Q: What is the target, and where does the binder sit?

A: It is a bacterial STAS domain-containing protein. A nanobody is modelled against a site made of two helical stretches and an adjoining loop. All structures and binding changes here come from computational prediction, with no lab measurement.

Q: The target sequence is: MIHVKERVLNGGTIAVMVDGVLDEAGVMVLKDVFGQHLPEKRKVLLDLEGVVHVTREGIGFLYEIREAVNITNLPEFVKLETRARKI

The starting nanobody is: QVQLVESGGGSVQAGGSLRLSCVASGDTFIIRMMGWFRQAPGKEREGVAALHRKFGWTYYADSVKGRFTVSLDNAKNTVYLQMNSLKPEDTALYYCAAGRIFTRRILEPSEYDYWGQGTQVTVSA

The predicted pose of the binder on its target:
């Protein structure tokens, strides 16, 4: 189960805060959220502090958007599992 | 190795419509974003419209929002640009482009790896 919260920061950046498991279903939720902001040329900050698990599908999604969204608080277990990738 | 071939250009009076097509072939699985660019005589190449290939997120230059629509037919590896309410200032050579990395700068020519030859669009007053 994934929970997503959005907040507008000073300067118009959209903070997207994620709690739970970033799996295929979670990717679908984030796809919807990013689809509301990226076409409008808004800056997006993806905060993963509350993420407790990321599946292969989730890691692939983070890699896909790595140059379009600012990813913060990437969990250490994700960094260890993706040694060949830079997110 | 990706090849892009544009078609559908031509001459039309202001207020008219044209539909451009761009067929991608070769190693198309590496493509993450596709876009349309244009260059008028004496001007720099500029982004017109683009999309994320998998998720369908679309982007438009402000000058064409509401008039142009970019779309993709994945089964045919073809990206389209529907141009409605054409104006003389839309006159340009239109290029199809493809990029291997999805970026926030999706309307910037420097972010694209593969280019078509261009198709001329001429809009008369």
């Amino acid at each position: 189960m994934i929970h997503v919260k959005e907040r507008v920061l000073n300067g118009g950046t959209i903070a997207v805060m994620v709690d739970g498991v970033l799996d295929e279903a979670g990717v679908m939720v984030l796809k919807d959220v990013f689809g509301q902001h990226l076409p409008e040329k808004r800056k997006v900050l993806l905060d993963l502090e509350g993420v407790v698990h990321v599946t292969r599908e989730g890691i692939g999604f983070l890699y896909e958007i790595r140059e379009a969204v600012n990813i913060t608080n990437l969990p250490e277990f994700v960094k260890l599992e993706t040694r060949a990738r830079k997110i | 190795q990706v090849q892009l071939v544009e078609s559908g250009g031509g001459s039309v009076q202001a207020g008219g419509s044209l539909r451009l097509s761009c067929v991608a072939s070769g190693d198309t699985f590496i493509i993450r974003m596709m876009g349309w660019f244009r260059q008028a005589p004496g001007k720099e190449r500029e982004g017109v419209a683009a999309l994320h290939r998998k998720f369908g997120w679309t982007y438009y230059a402000d000058s064409v929002k509401g008039r142009f629509t970019v779309s993709l037919d994945n089964a045919k590896n073809t990206v389209y640009l529907q141009m409605n309410s054409l104006k003389p200032e839309d006159t340009a050579l239109y290029y199809c482009a493809a990029g291997r990395i999805f970026t926030r700068r999706i309307l910037e020519p420097s972010e694209y790896d593969y280019w078509g030859q261009g198709t001329q669009v001429t809009v008369s007053a």

With residues numbered sequentially along each chain, what touches what?

A: In the binder's CDR2, F55 lies against target K31 and F61, W57 covers K31, F34, G35, L38 and I65, and Y59 meets L38 and P39. Binder R32 forms a salt bridge with target E64, and H52 hydrogen-bonds to it. Framework Y60 and D62 hold target K41, while CDR3 residues 101 to 104 reach L38, K43, E67 and A68. This design is the initial template, meaning the best so far, on which each variant is built and judged.

Q: What does Y59I in CDR2 do?

A: It is predicted to bind better and becomes the template. Isoleucine keeps tyrosine's contacts with target L38 and P39 and adds K41, perhaps because a branched aliphatic group fits beside the lysine's carbon chain. Binder W57 trades target G35 for F61, and binder R104 loses its backbone hydrogen bond to E67.

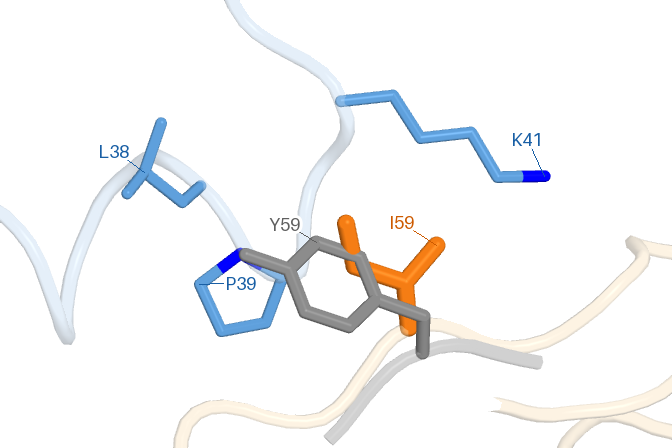
Y59I beside target L38, P39 and K41, with the old side chain gray, the new one orange and target residues blue. Throughout, dashed lines are the polar contacts of just the one model drawn; some don't hold up in repeat predictions, and the text doesn't count them.

Q: How does T58A+I59L+F102Y+L107D fare?

A: Predicted binding is far worse, and the variant cannot be placed reliably. Binder T58 and L107 only graze the target in the template, whereas I59 and F102 both rest against target L38. Reshaping one and adding a hydroxyl to the other may disturb that greasy contact, but no mutation is isolated.

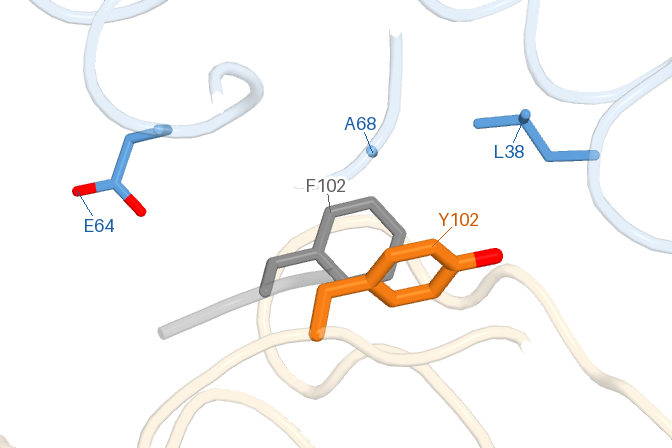
F102Y with target L38, E64 and A68.

Q: And M33Q+T58K+I59Y+T103V?

A: This one is predicted to bind better, so all four mutations enter the template. Binder Q33 has no steady contact, and K58 just brushes target P39, as threonine does. The restored Y59 gives up K41, while V103 sits by E67 with a methyl replacing threonine's hydroxyl. Binder R104 regains its backbone bond to E67, and W57 recovers G35 but leaves F61 and I65. These shifts do not clearly explain the gain.

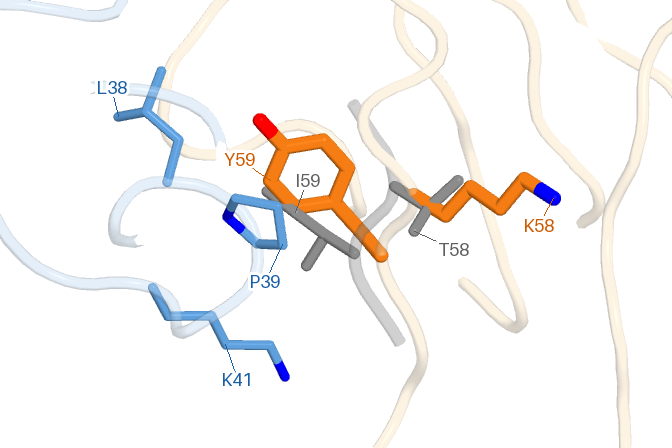
I59Y and T58K near target L38, P39 and K41.

Q: What about R32Y+K58T+F102V+R104Q?

A: It is predicted to bind far worse, with no dependable pose. The mutations remove the charge binder R32 offers target E64, the F102 ring that meets L38 and A68, and the arginine lying along K43 and A68. Any of these could matter.

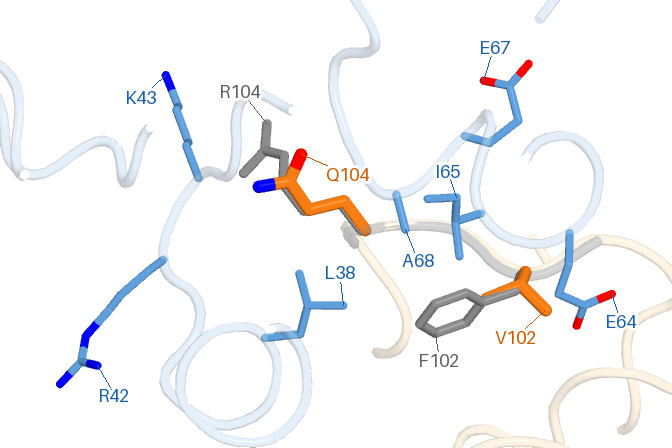
R104Q and F102V, laid onto the template's pose, near target L38, K43, E67 and A68.

Q: What comes of R104H+R105D+E111K, all in CDR3?

A: Binding is predicted to improve, and the template takes all three. Binder R104 holds a positive charge close to target K43. The mostly neutral histidine removes that pairing, keeps the K43 and A68 contacts and the backbone bond to E67, and adds K41 and R42, hydrogen-bonding to the R42 backbone. Positions 105 and 111 have no steady contact before or after, so H104 is a plausible cause, though never tried alone.

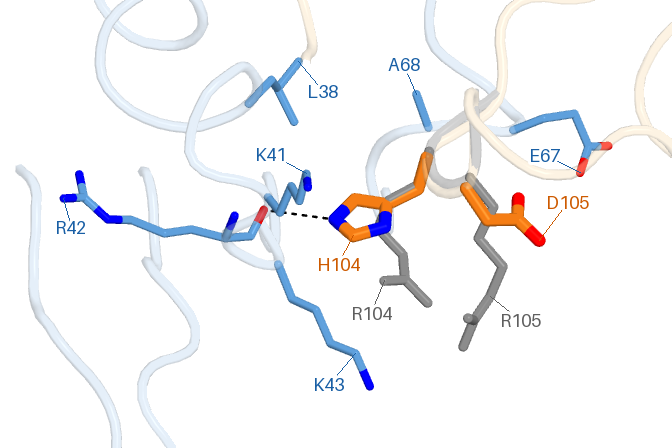
R104H and R105D with target K41, R42, K43, E67 and A68.

Q: What does R53T do in CDR2?

A: Predicted binding is about the same, and the template stays. Neither arginine nor threonine steadily touches the target here. Binder F55 picks up target E64, with no evident benefit.

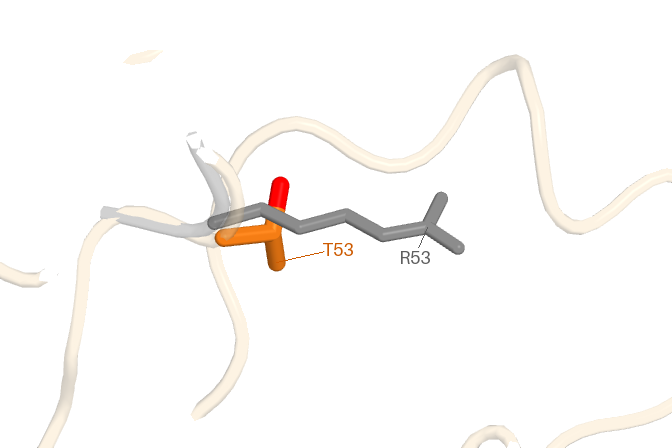
R53T, with no target residue close enough to be drawn.

Q: How about I101F+F102N?

A: The pair is predicted to bind worse. Binder position 101 moves from target E67 to R66. N102 exchanges the ring's nonpolar contacts with L38 and A68 for hydrogen bonds to the E64 and A68 backbones. Binder H52 loses E64, while R32 and F55 gain contact there. The new polar bonds may not repay the lost hydrophobic burial, but I101F could also contribute.

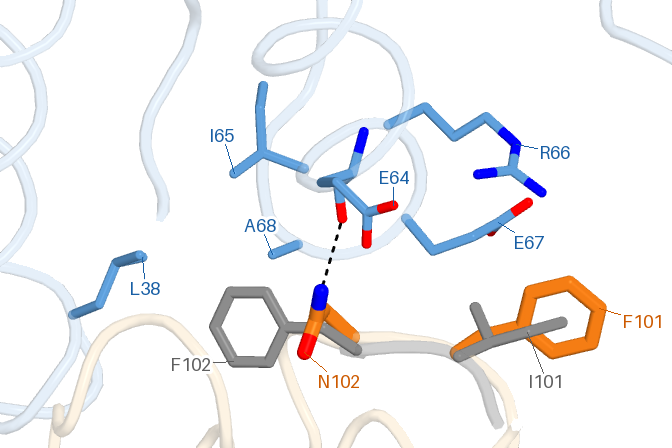
F102N and I101F among target L38, E64, R66, E67 and A68.

Q: And Y59I+I101V+F102V+H104V?

A: The prediction is far worse binding, and the pose is uncertain. Three CDR3 side chains facing target E67, A68 and the basic loop all shrink, and valine cannot make histidine's side-chain hydrogen bond to R42. Since Y59I alone is favorable in the starting design, the CDR3 mutations are likelier causes.

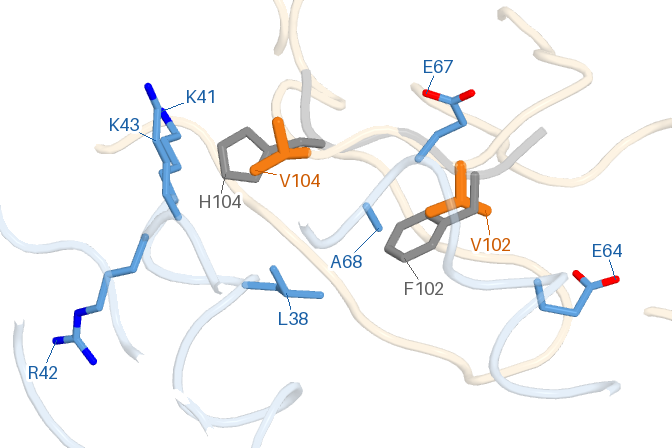
H104V and F102V with target L38, R42, K43, E67 and A68.

Q: What happens with Y59L+F102P?

A: It is predicted to bind far worse, without a trustworthy placement. Both original binder rings touch target L38. Proline also constrains the backbone, which could distort CDR3, though its effect cannot be separated from the leucine's.

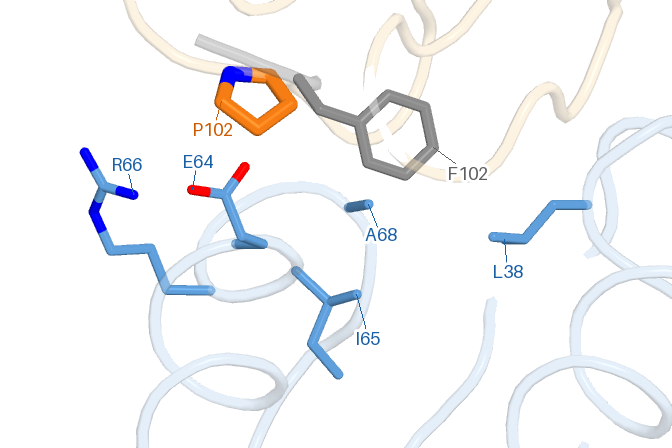
F102P near target L38, E64, I65 and A68.

Q: Where does F55Y+K58I+I101W land?

A: Predicted binding is far worse. Binder Y55 keeps target K31 and F61 and adds E64, while I58 still only skims P39. W101 leaves E67 for R66, and binder R32 now lies near that like-charged arginine. W57 gains F61 and I65 but loses P39. Both aromatic replacements at 101 shift toward R66, suggesting that bulk fits poorly, although the added hydroxyl at 55 may also cost something.

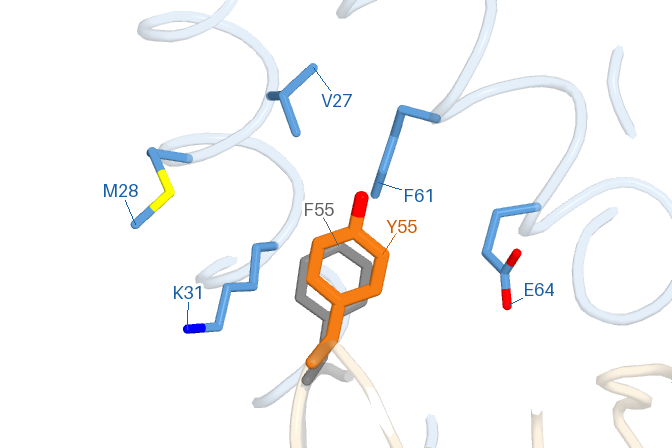
F55Y with target M28, K31, F61 and E64.

Q: What about R32L+F55P+Y59M?

A: This variant is predicted to bind far worse, and no reliable complex emerges. It removes the binder's salt bridge to target E64, the ring against K31 and F61, and the ring against L38 and P39. Proline may also bend CDR2 out of shape.

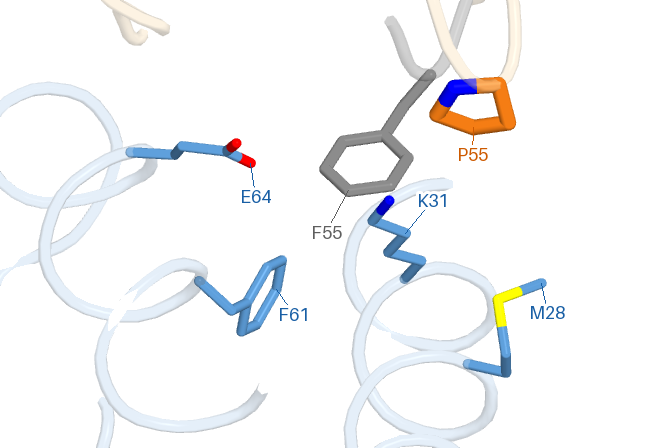
F55P near target M28, K31, F61 and E64.

Q: And R32N+Y59Q+V103Y?

A: Predicted binding is essentially unchanged, so none is kept. Binder N32 loses the salt bridge and hardly reaches target E64. Q59 hydrogen-bonds to the L38 backbone and touches P39 and K41, while Y103 leans more fully on E67. Binder H104 gains a hydrogen bond to the K41 backbone, but Y60 loses its own bond to K41, and binder K65 loses a salt bridge with target E40. Gains may offset losses; the R32 salt bridge is dispensable in this combination.

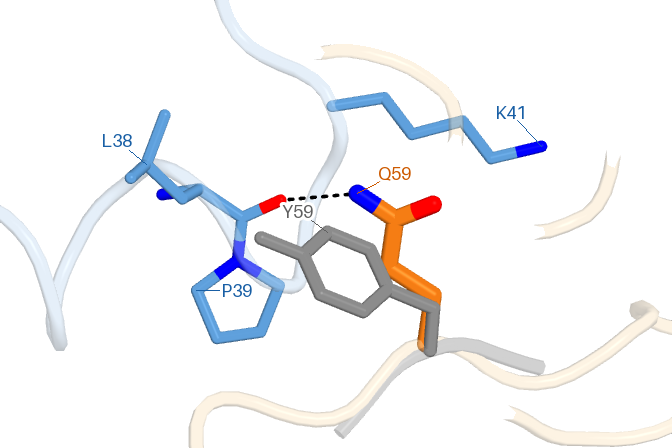
Y59Q beside target L38, P39 and K41.

Q: What does Y59P do alone?

A: It is predicted to bind far worse. Proline keeps target P39 but loses L38, which tyrosine, isoleucine and glutamine all reach. Binder W57 gains I65, apparently without compensating. Lost coverage of L38, a disturbed binder strand, or both could explain the drop.

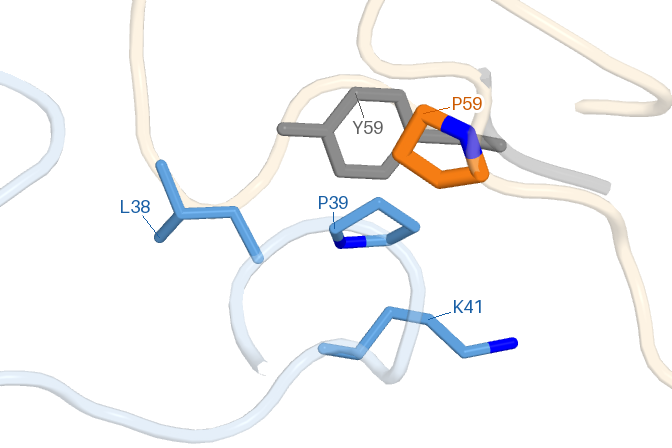
Y59P with target L38, P39 and K41.

Q: How does H52S+R53T fare?

A: It is predicted to bind better and becomes the template. Binder S52 gives up histidine's hydrogen bond and contact with target E64, and T53 stays clear of the target. Binder R32, K54 and F55 now settle against E64, although F102 loses L38 and binder K65 loses E40. Because R53T alone is neutral, H52S appears responsible, at least alongside T53. The smaller side chain may let its neighbors close in.

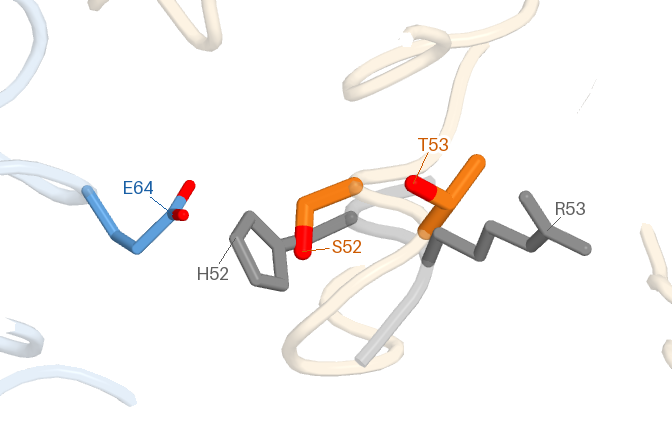
H52S and R53T near target E64.

Q: What about W57T+Y59F?

A: Predicted binding falls far below the template's. Binder W57 spans target K31, F34, G35, L38 and P39, whereas threonine reaches only P39. F59 keeps tyrosine's contacts, and binder H104 loses K43. Losing the broad indole surface is the likelier cause, though the mutations come together.

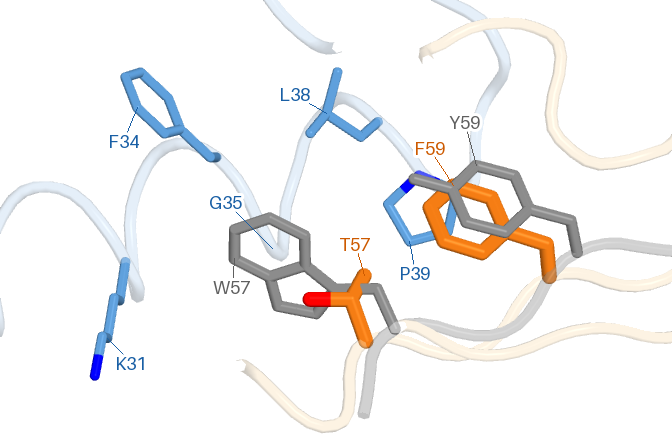
W57T and Y59F with target K31, F34, G35, L38 and P39.

Q: And F55N?

A: It is predicted to bind far worse, with no credible pose. In the template, the binder's ring nestles among target K31, F61, E64 and I65. A small polar amide probably cannot cover that largely nonpolar surface, and here the single mutation accounts for the loss.

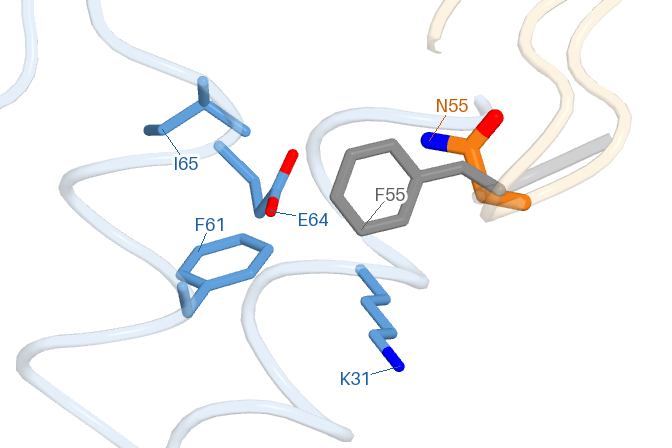
F55N, laid onto the template's pose, among target K31, F61, E64 and I65.

Q: Which design is best overall?

A: The one carrying M33Q+H52S+R53T+T58K+T103V+R104H+R105D+E111K. It is predicted to bind far better than the start, with a confidently modelled interface.

Its sequence is: QVQLVESGGGSVQAGGSLRLSCVASGDTFIIRQMGWFRQAPGKEREGVAALSTKFGWKYYADSVKGRFTVSLDNAKNTVYLQMNSLKPEDTALYYCAAGRIFVHDILEPSKYDYWGQGTQVTVSA

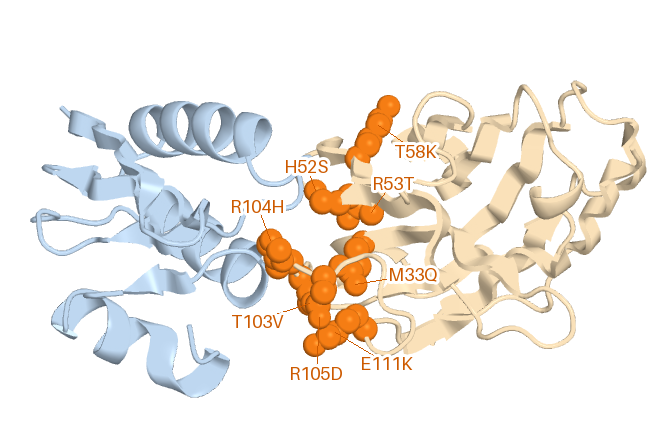
The final complex, with the target pale blue, the binder pale orange and side chains that differ from the start as orange spheres.

Q: What does this target want from a binder?

A: The predictions favor broad hydrophobic rings in CDR2: binder F55 against target K31, F61 and I65, and W57 across the stretch from K31 to P39. Position 59 should reach target L38 and P39, as tyrosine and isoleucine do. A small residue at 52 seems to let binder R32, K54 and F55 gather around target E64, while Y60 and D62 hold K41.

In CDR3, they favor aliphatic I101 and V103 by target E67, F102 against A68, and a mostly neutral hydrogen-bonding residue such as H104 beside R42 and K43. They argue most directly against asparagine at 55 and proline at 59. Shrinking W57, replacing F102, enlarging I101 or placing positive charge beside target K43 also looks unfavorable, though that evidence comes only from combined mutations.